The surface this binder covers is a helix and its neighboring segments on the small ribosomal subunit protein uS19c. Hydrophobic side chains lie along it, mixed with charged ones. The binder is a helical miniprotein of 74 residues. All structures and binding effects here are computed, not measured.

Target sequence: MSRSLKKGPFVNIKLLEQIYLLNRQNNKQTLKTWSRSSTVLPDMVGHTIAVHNGKQHFPIFISDQMVGHKLGEFVPTRTFRSHIKNDRKVKR

Starting binder: SPEATVRRYEGDPDMLILALHRMVDDAEAAGTGYDEVRRIARRVLREHREAFEALTTSIMRYSRRQVLRFLASQ

Predicted structure:
Amino acid sequence: MSRSLKKGPFVNIKLLEQIYLLNRQNNKQTLKTWSRSSTVLPDMVGHTIAVHNGKQHFPIFISDQMVGHKLGEFVPTRTFRSHIKNDRKVKR
Amino acid sequence: SPEATVRRYEGDPDMLILALHRMVDDAEAAGTGYDEVRRIARRVLREHREAFEALTTSIMRYSRRQVLRFLASQ
Repeated sequence: MSRSLKKGPFVNIKLLEQIYLLNRQNNKQTLKTWSRSSTVLPDMVGHTIAVHNGKQHFPIFISDQMVGHKLGEFVPTRTFRSHIKNDRKVKR
Repeated sequence: SPEATVRRYEGDPDMLILALHRMVDDAEAAGTGYDEVRRIARRVLREHREAFEALTTSIMRYSRRQVLRFLASQ
């Protein structure tokens, strides 16, 4: 549990509204959010949420195993492109 | 307005609790309007108590909890 126990887990209200409306409409369109601090709720499972990582929106498919974790946990802050460059085994 | 929003969603408890949550969030972000939002939220939660206690989805329960925490954070 995080240090914000008296407020509980955090979820951005605009994200909540968007997911609620998509669920009501039975629509699976991808949502964009900047809220890396939002906690994954069960109602989000099955959606794709594109979370901003400081440079671009990184799409994340939400599965049951992610519930209770923050969206930012699934978005690398140092991009895979940087690690791909370091992992250039082709010159070997 | 807050009162117009409540009238609009009066027959839709899901949208009503989301609207109250949005009012709380807006007031906290602005740092003002707390008394108005408290009065509205207390009234609406009381008037729709049974409907709100029947909300079962995680989104609805989360939003209800945020409104209740705001009221308790005096």

At the start, the binder's second helix lies against target I13, E17 and Y20, while its fourth reaches target V11, L16, I19, Y20 and the stretch from L41 to D43. Each round makes substitutions in the running best, initially this starting binder.

Round 1 tries M60Q+R65L, and predicted binding to the target falls sharply. Binder M60 rests against target Y20, while binder R65 has no lasting contact. The variant cannot be placed reliably. Polar glutamine may suit the aromatic ring less well than methionine does, but the two substitutions cannot be separated.

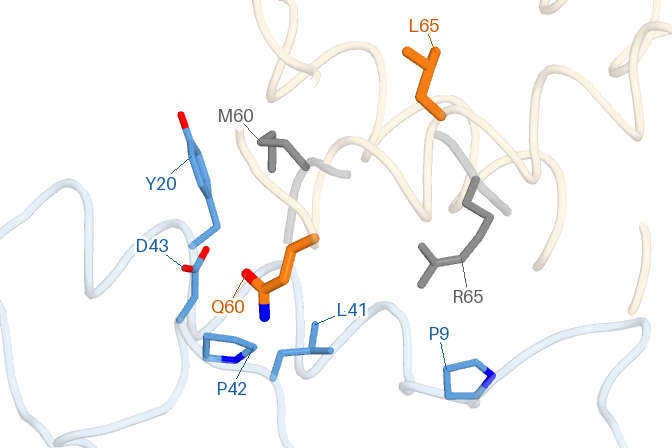
M60Q+R65L on the earlier pose near target Y20 and P42, with old side chains gray, new ones orange and target residues blue. The close-ups each come from a single predicted structure, whose polar contacts are dashed; the discussion ignores those that don't recur across predictions.

Round 2 tests E36R, and predicted affinity is far down. Binder E36, in the third helix, makes no stable contact with the target, yet reversing its charge leaves no dependable binding pose. The contacts do not explain this.

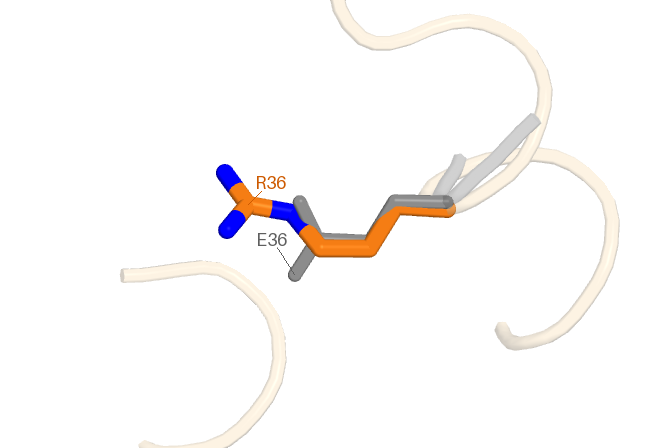
E36R on the earlier pose, with no target residue close enough to draw.

In round 3's M15W+L18K variant, the binder's modeled hold is much weaker. Both second-helix residues lie against target Y20, and L18 also meets target E17. The variant's position is uncertain; a bulky ring and a new charge may disrupt the nonpolar cover over that tyrosine.

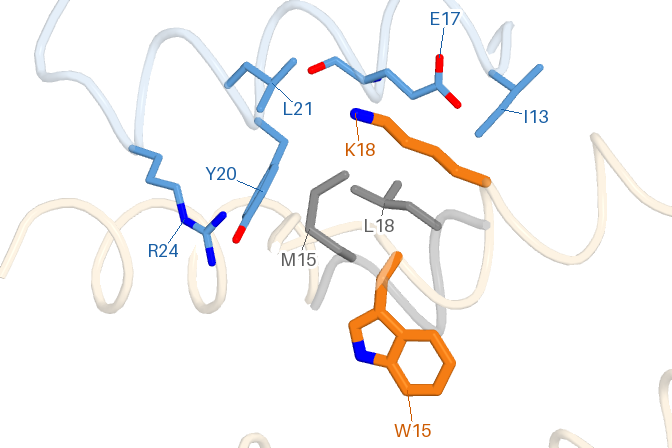
M15W+L18K on the earlier pose, near target E17, Y20 and L21.

So here is how L18G+T57N fares in round 4: it is predicted to bind far worse, with no clear pose. Glycine removes the side chain covering target E17 and Y20 and tends to destabilize helices. Binder T57, in a loop, only grazes target D43, though its replacement could matter too.

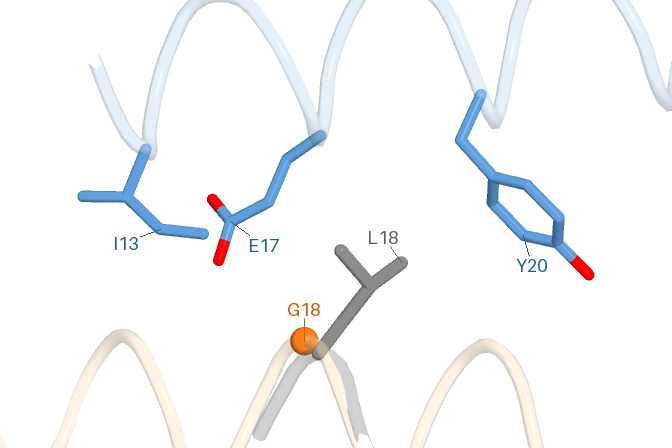
L18G on the earlier pose, near target I13, E17 and Y20.

Round 5 enters Y62K+Q66K, a large predicted regression from the running best. Binder Y62 hydrogen-bonds to the backbone of target P9 and V11 and nestles against V11, L16 and L41; binder Q66 has no steady partner. Neither lysine holds on to the target, and the binder shifts. New contacts, including a salt bridge from binder D14 to target R24, apparently cannot repay the loss of the tyrosine and of D14's hold on target Y20.

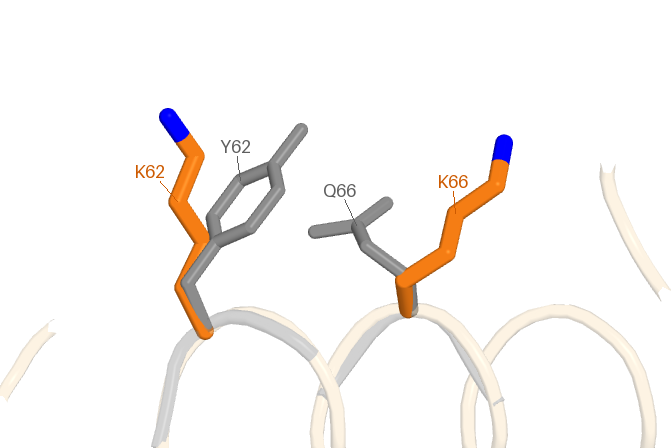
Y62K+Q66K, with the old binder laid onto the new pose.

In round 6, modeling suggests that D12N+R69A greatly loosens binding, leaving the pose unresolved. Binder D12, in a loop, forms a salt bridge with target R24, which neutral asparagine cannot reproduce. Binder R69 only brushes target L5, G8 and P9, so the lost charge pair is a plausible but unproven cause.

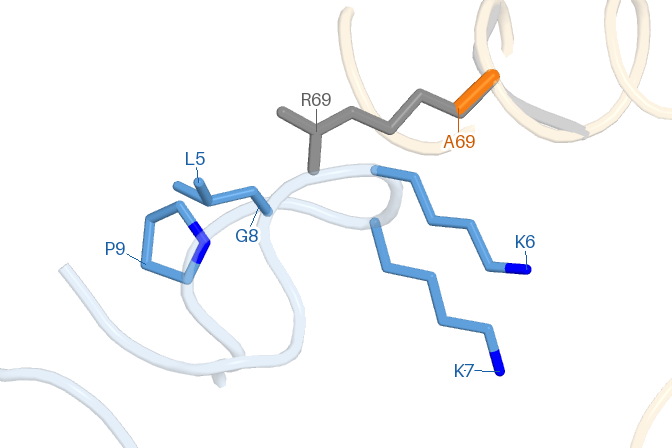
R69A on the earlier pose, beside target L5 through P9.

Predicted binding after round 7's T57S+I59F is greatly reduced. Binder S57 gains a hydrogen bond to target D43. F59 keeps the isoleucine's contacts with target L16, I19, Y20 and D43 and adds L41 and M44. The ring may be too large to sit comfortably, but the contacts alone do not explain the drop: touching more need not mean fitting better.

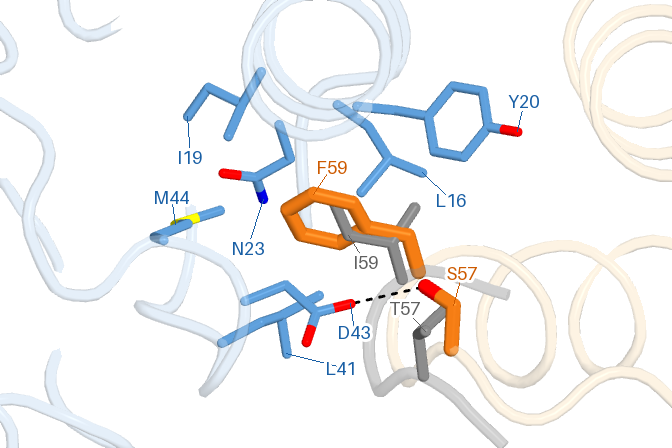
T57S+I59F among target L16, I19, Y20, L41, D43 and M44.

Round 8 tests H21F+R22M, and computed affinity is steeply down. On the second helix, binder H21 leans on target I13 and binder R22 pairs with target E17. The variant has no trustworthy pose. Methionine cannot keep the salt bridge, and the added hydrophobicity seems not to compensate.

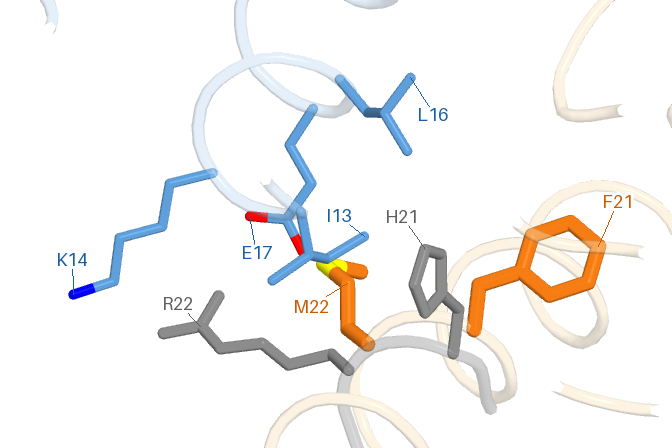
H21F+R22M on the earlier pose, near target I13 and E17.

In round 9's M60F+Y62F variant, the predicted hold is far weaker and the placement doubtful. Binder F62 lacks the hydroxyl that tyrosine offers the target backbone, while F60 puts a rigid ring where flexible methionine meets target Y20. Either could be responsible.

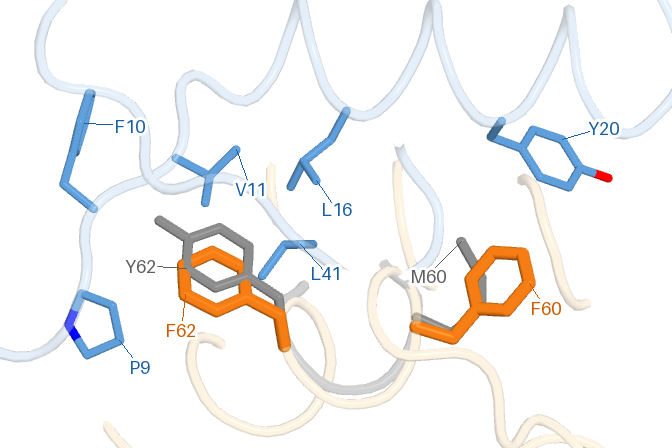
M60F+Y62F near target P9, V11, L16 and Y20.

Here is the story with S63Y in round 10: it is expected to bind much worse. Binder S63, in the fourth helix, just reaches target L16. With tyrosine there, no convincing complex emerges, perhaps because the position has room only for a small side chain.

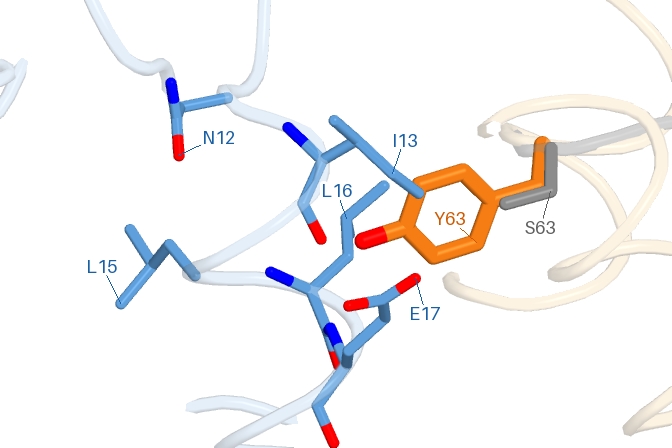
S63Y on the earlier pose, near target I13, L16 and E17.

Round 11 brings D25E+I59R, a steep computed step back, without a settled pose. Binder D25 only skims target I13, and glutamate keeps its charge. Arginine at 59 would bring a charge among target L16, I19 and Y20, which seems the likelier problem.

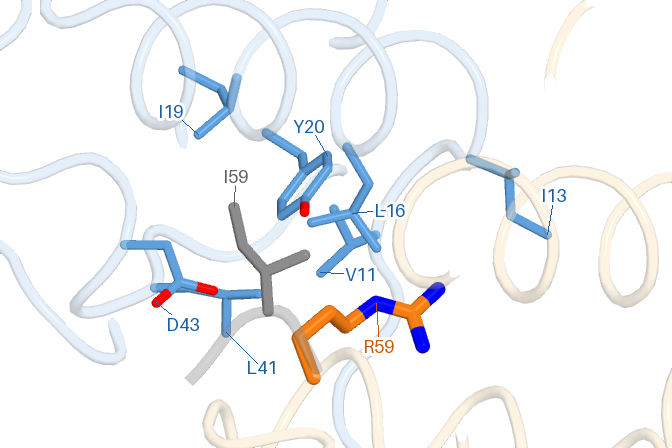
I59R near target L16, I19, Y20 and D43.

In round 12, the modeled complex suggests that P2Y+T57S tightens binding, and the variant becomes the running best. Binder S57 hydrogen-bonds to target D43, which threonine hardly reaches; position 2 has no lasting contact before or after. The new bond is a reasonable explanation, though P2Y may contribute. It also appears in round 7, casting suspicion on I59F for that loss.

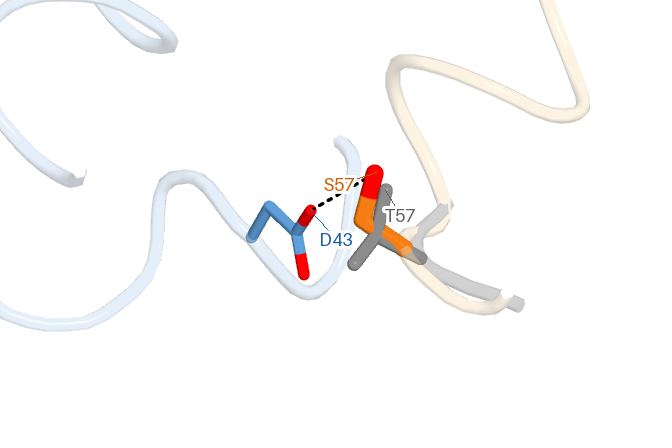
T57S beside target D43.

Predicted binding after round 13's F52I is improved, and the substitution is carried forward. Neither side chain at this third-helix position steadily touches the target, so contacts do not explain the gain. Isoleucine may adjust the binder's internal packing.

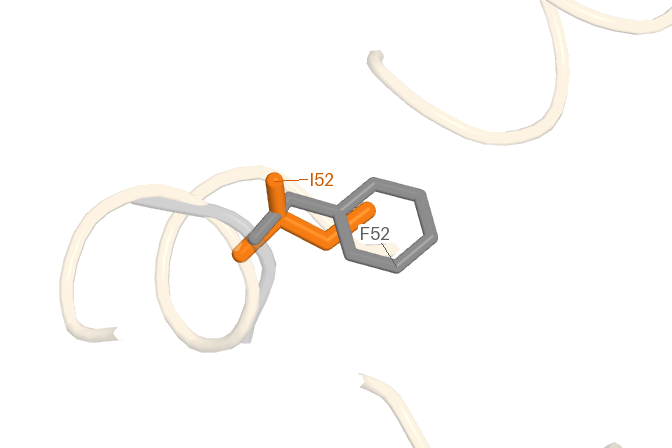
F52I, with no target residue close enough to draw.

Round 14 tests D14E+D25V, and predicted affinity is up, so both join the running best. Binder E14, like the aspartate, hydrogen-bonds to target Y20 and lies against it. Binder D25 by now rests on target I13, and valine keeps that contact. A nonpolar partner should suit isoleucine, and glutamate favors helices more than aspartate does, so either might help.

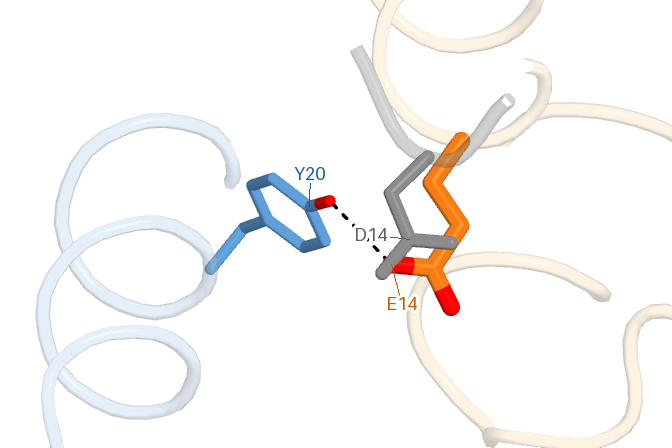
D14E beside target Y20.

In round 15's R22W+I59M variant, the modeled hold is much weaker. Binder W22 spreads over target I13, K14 and E17 but gives up arginine's salt bridge to E17. Binder M59 keeps all the isoleucine's partners. The lost charge pair echoes round 8, although methionine's flexibility could also carry a cost.

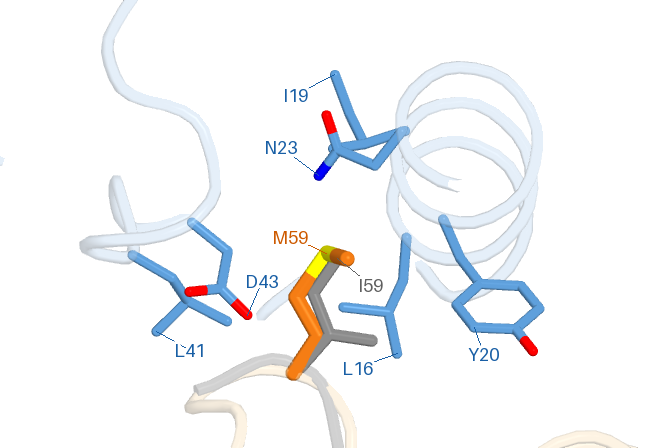
I59M among target L16, I19, Y20 and D43.

Here is what happens with E14T+S58N in round 16: it is predicted to bind far worse and cannot be positioned with confidence. Binder S58 sits against target P42 and hydrogen-bonds to both the backbone and side chain of D43. Asparagine may not fit this close arrangement, and threonine at 14 may fall short of target Y20.

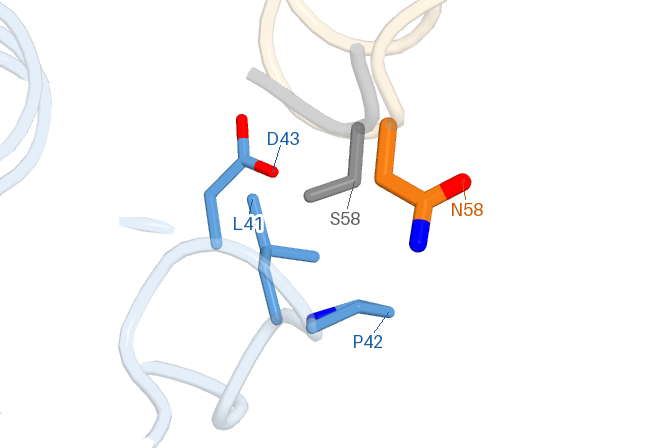
S58N on the earlier pose, near target L41, P42 and D43.

Round 17 enters E14R+Y62K, a major predicted regression with no reliable pose. It replaces a partner of target Y20 along with the binder tyrosine, which now also touches target F10. As in round 5, lysine seems a poor stand-in for that ring, though neither round tests it alone.

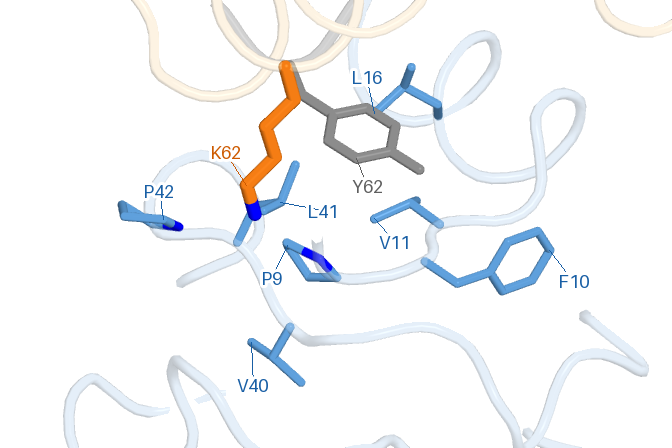
Y62K on the earlier pose, near target P9, F10, V11, L16 and L41.

In round 18, the modeled complex suggests that E14D+S63A leaves binding about the same, so the running best stands. Binder D14 keeps the glutamate's contacts with target Y20, and A63 grazes target L16 as serine does, although binder Y62 loses its hydrogen bond to target P9. Unless the two substitutions offset each other, this hints that D25V matters more in round 14.

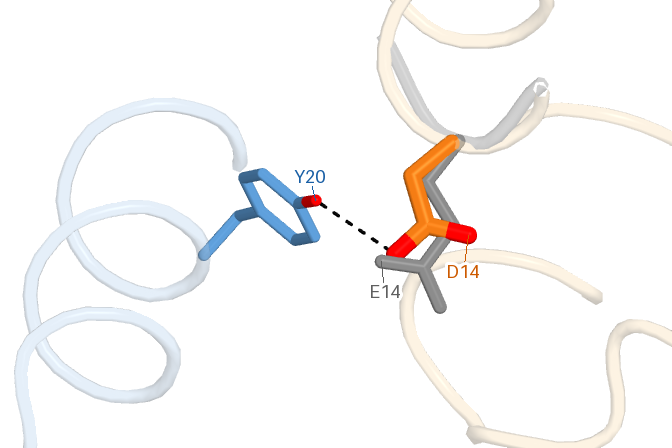
E14D beside target Y20.

Predicted binding after round 19's D12N+E14K is sharply reduced, and the pose is undetermined. The binder loses the acid that pairs with target R24 and the one that hydrogen-bonds to target Y20. The new lysine may also be repelled by that arginine.

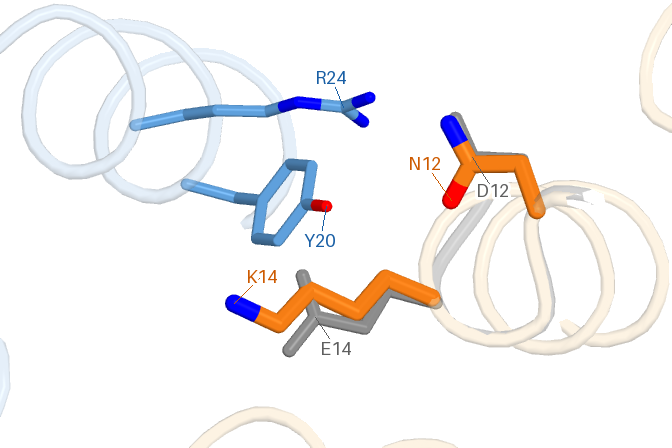
D12N+E14K on the earlier pose, near target Y20 and R24.

The best design overall is that of round 14, carrying P2Y+D14E+D25V+F52I+T57S. It is predicted to bind far better than the start, with a confidently modeled interface.

Final binder: SYEATVRRYEGDPEMLILALHRMVVDAEAAGTGYDEVRRIARRVLREHREAIEALTSSIMRYSRRQVLRFLASQ

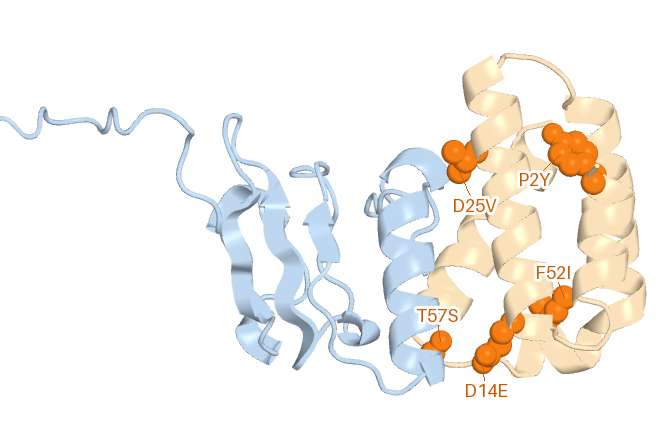
The final complex, with the target pale blue, the binder pale orange and side chains that differ from the start as orange spheres.

The predictions favor a binder that fits this target's hydrophobic patch closely: isoleucine at 59 against target L16, I19 and Y20, and tyrosine at 62 to combine packing with hydrogen bonds to the target backbone. Target Y20 is covered by nonpolar binder M15, L18 and M60 and hydrogen-bonded by an acid at 14, apparently of either length. Target I13 is met by binder H21 and a valine at 25.

Around that patch, the favored design has small hydroxyl side chains at 57 and 58 for target D43, an acid at 12 for target R24 and arginine at 22 for target E17. Most of these preferences are inferred from paired substitutions. The predictions disfavor variants that break those salt bridges, put positive charge at 14, 18, 59 or 62, or add large rings at 15, 59, 60 or 63. Away from the interface, they prefer isoleucine to phenylalanine at 52 and glutamate to arginine at 36.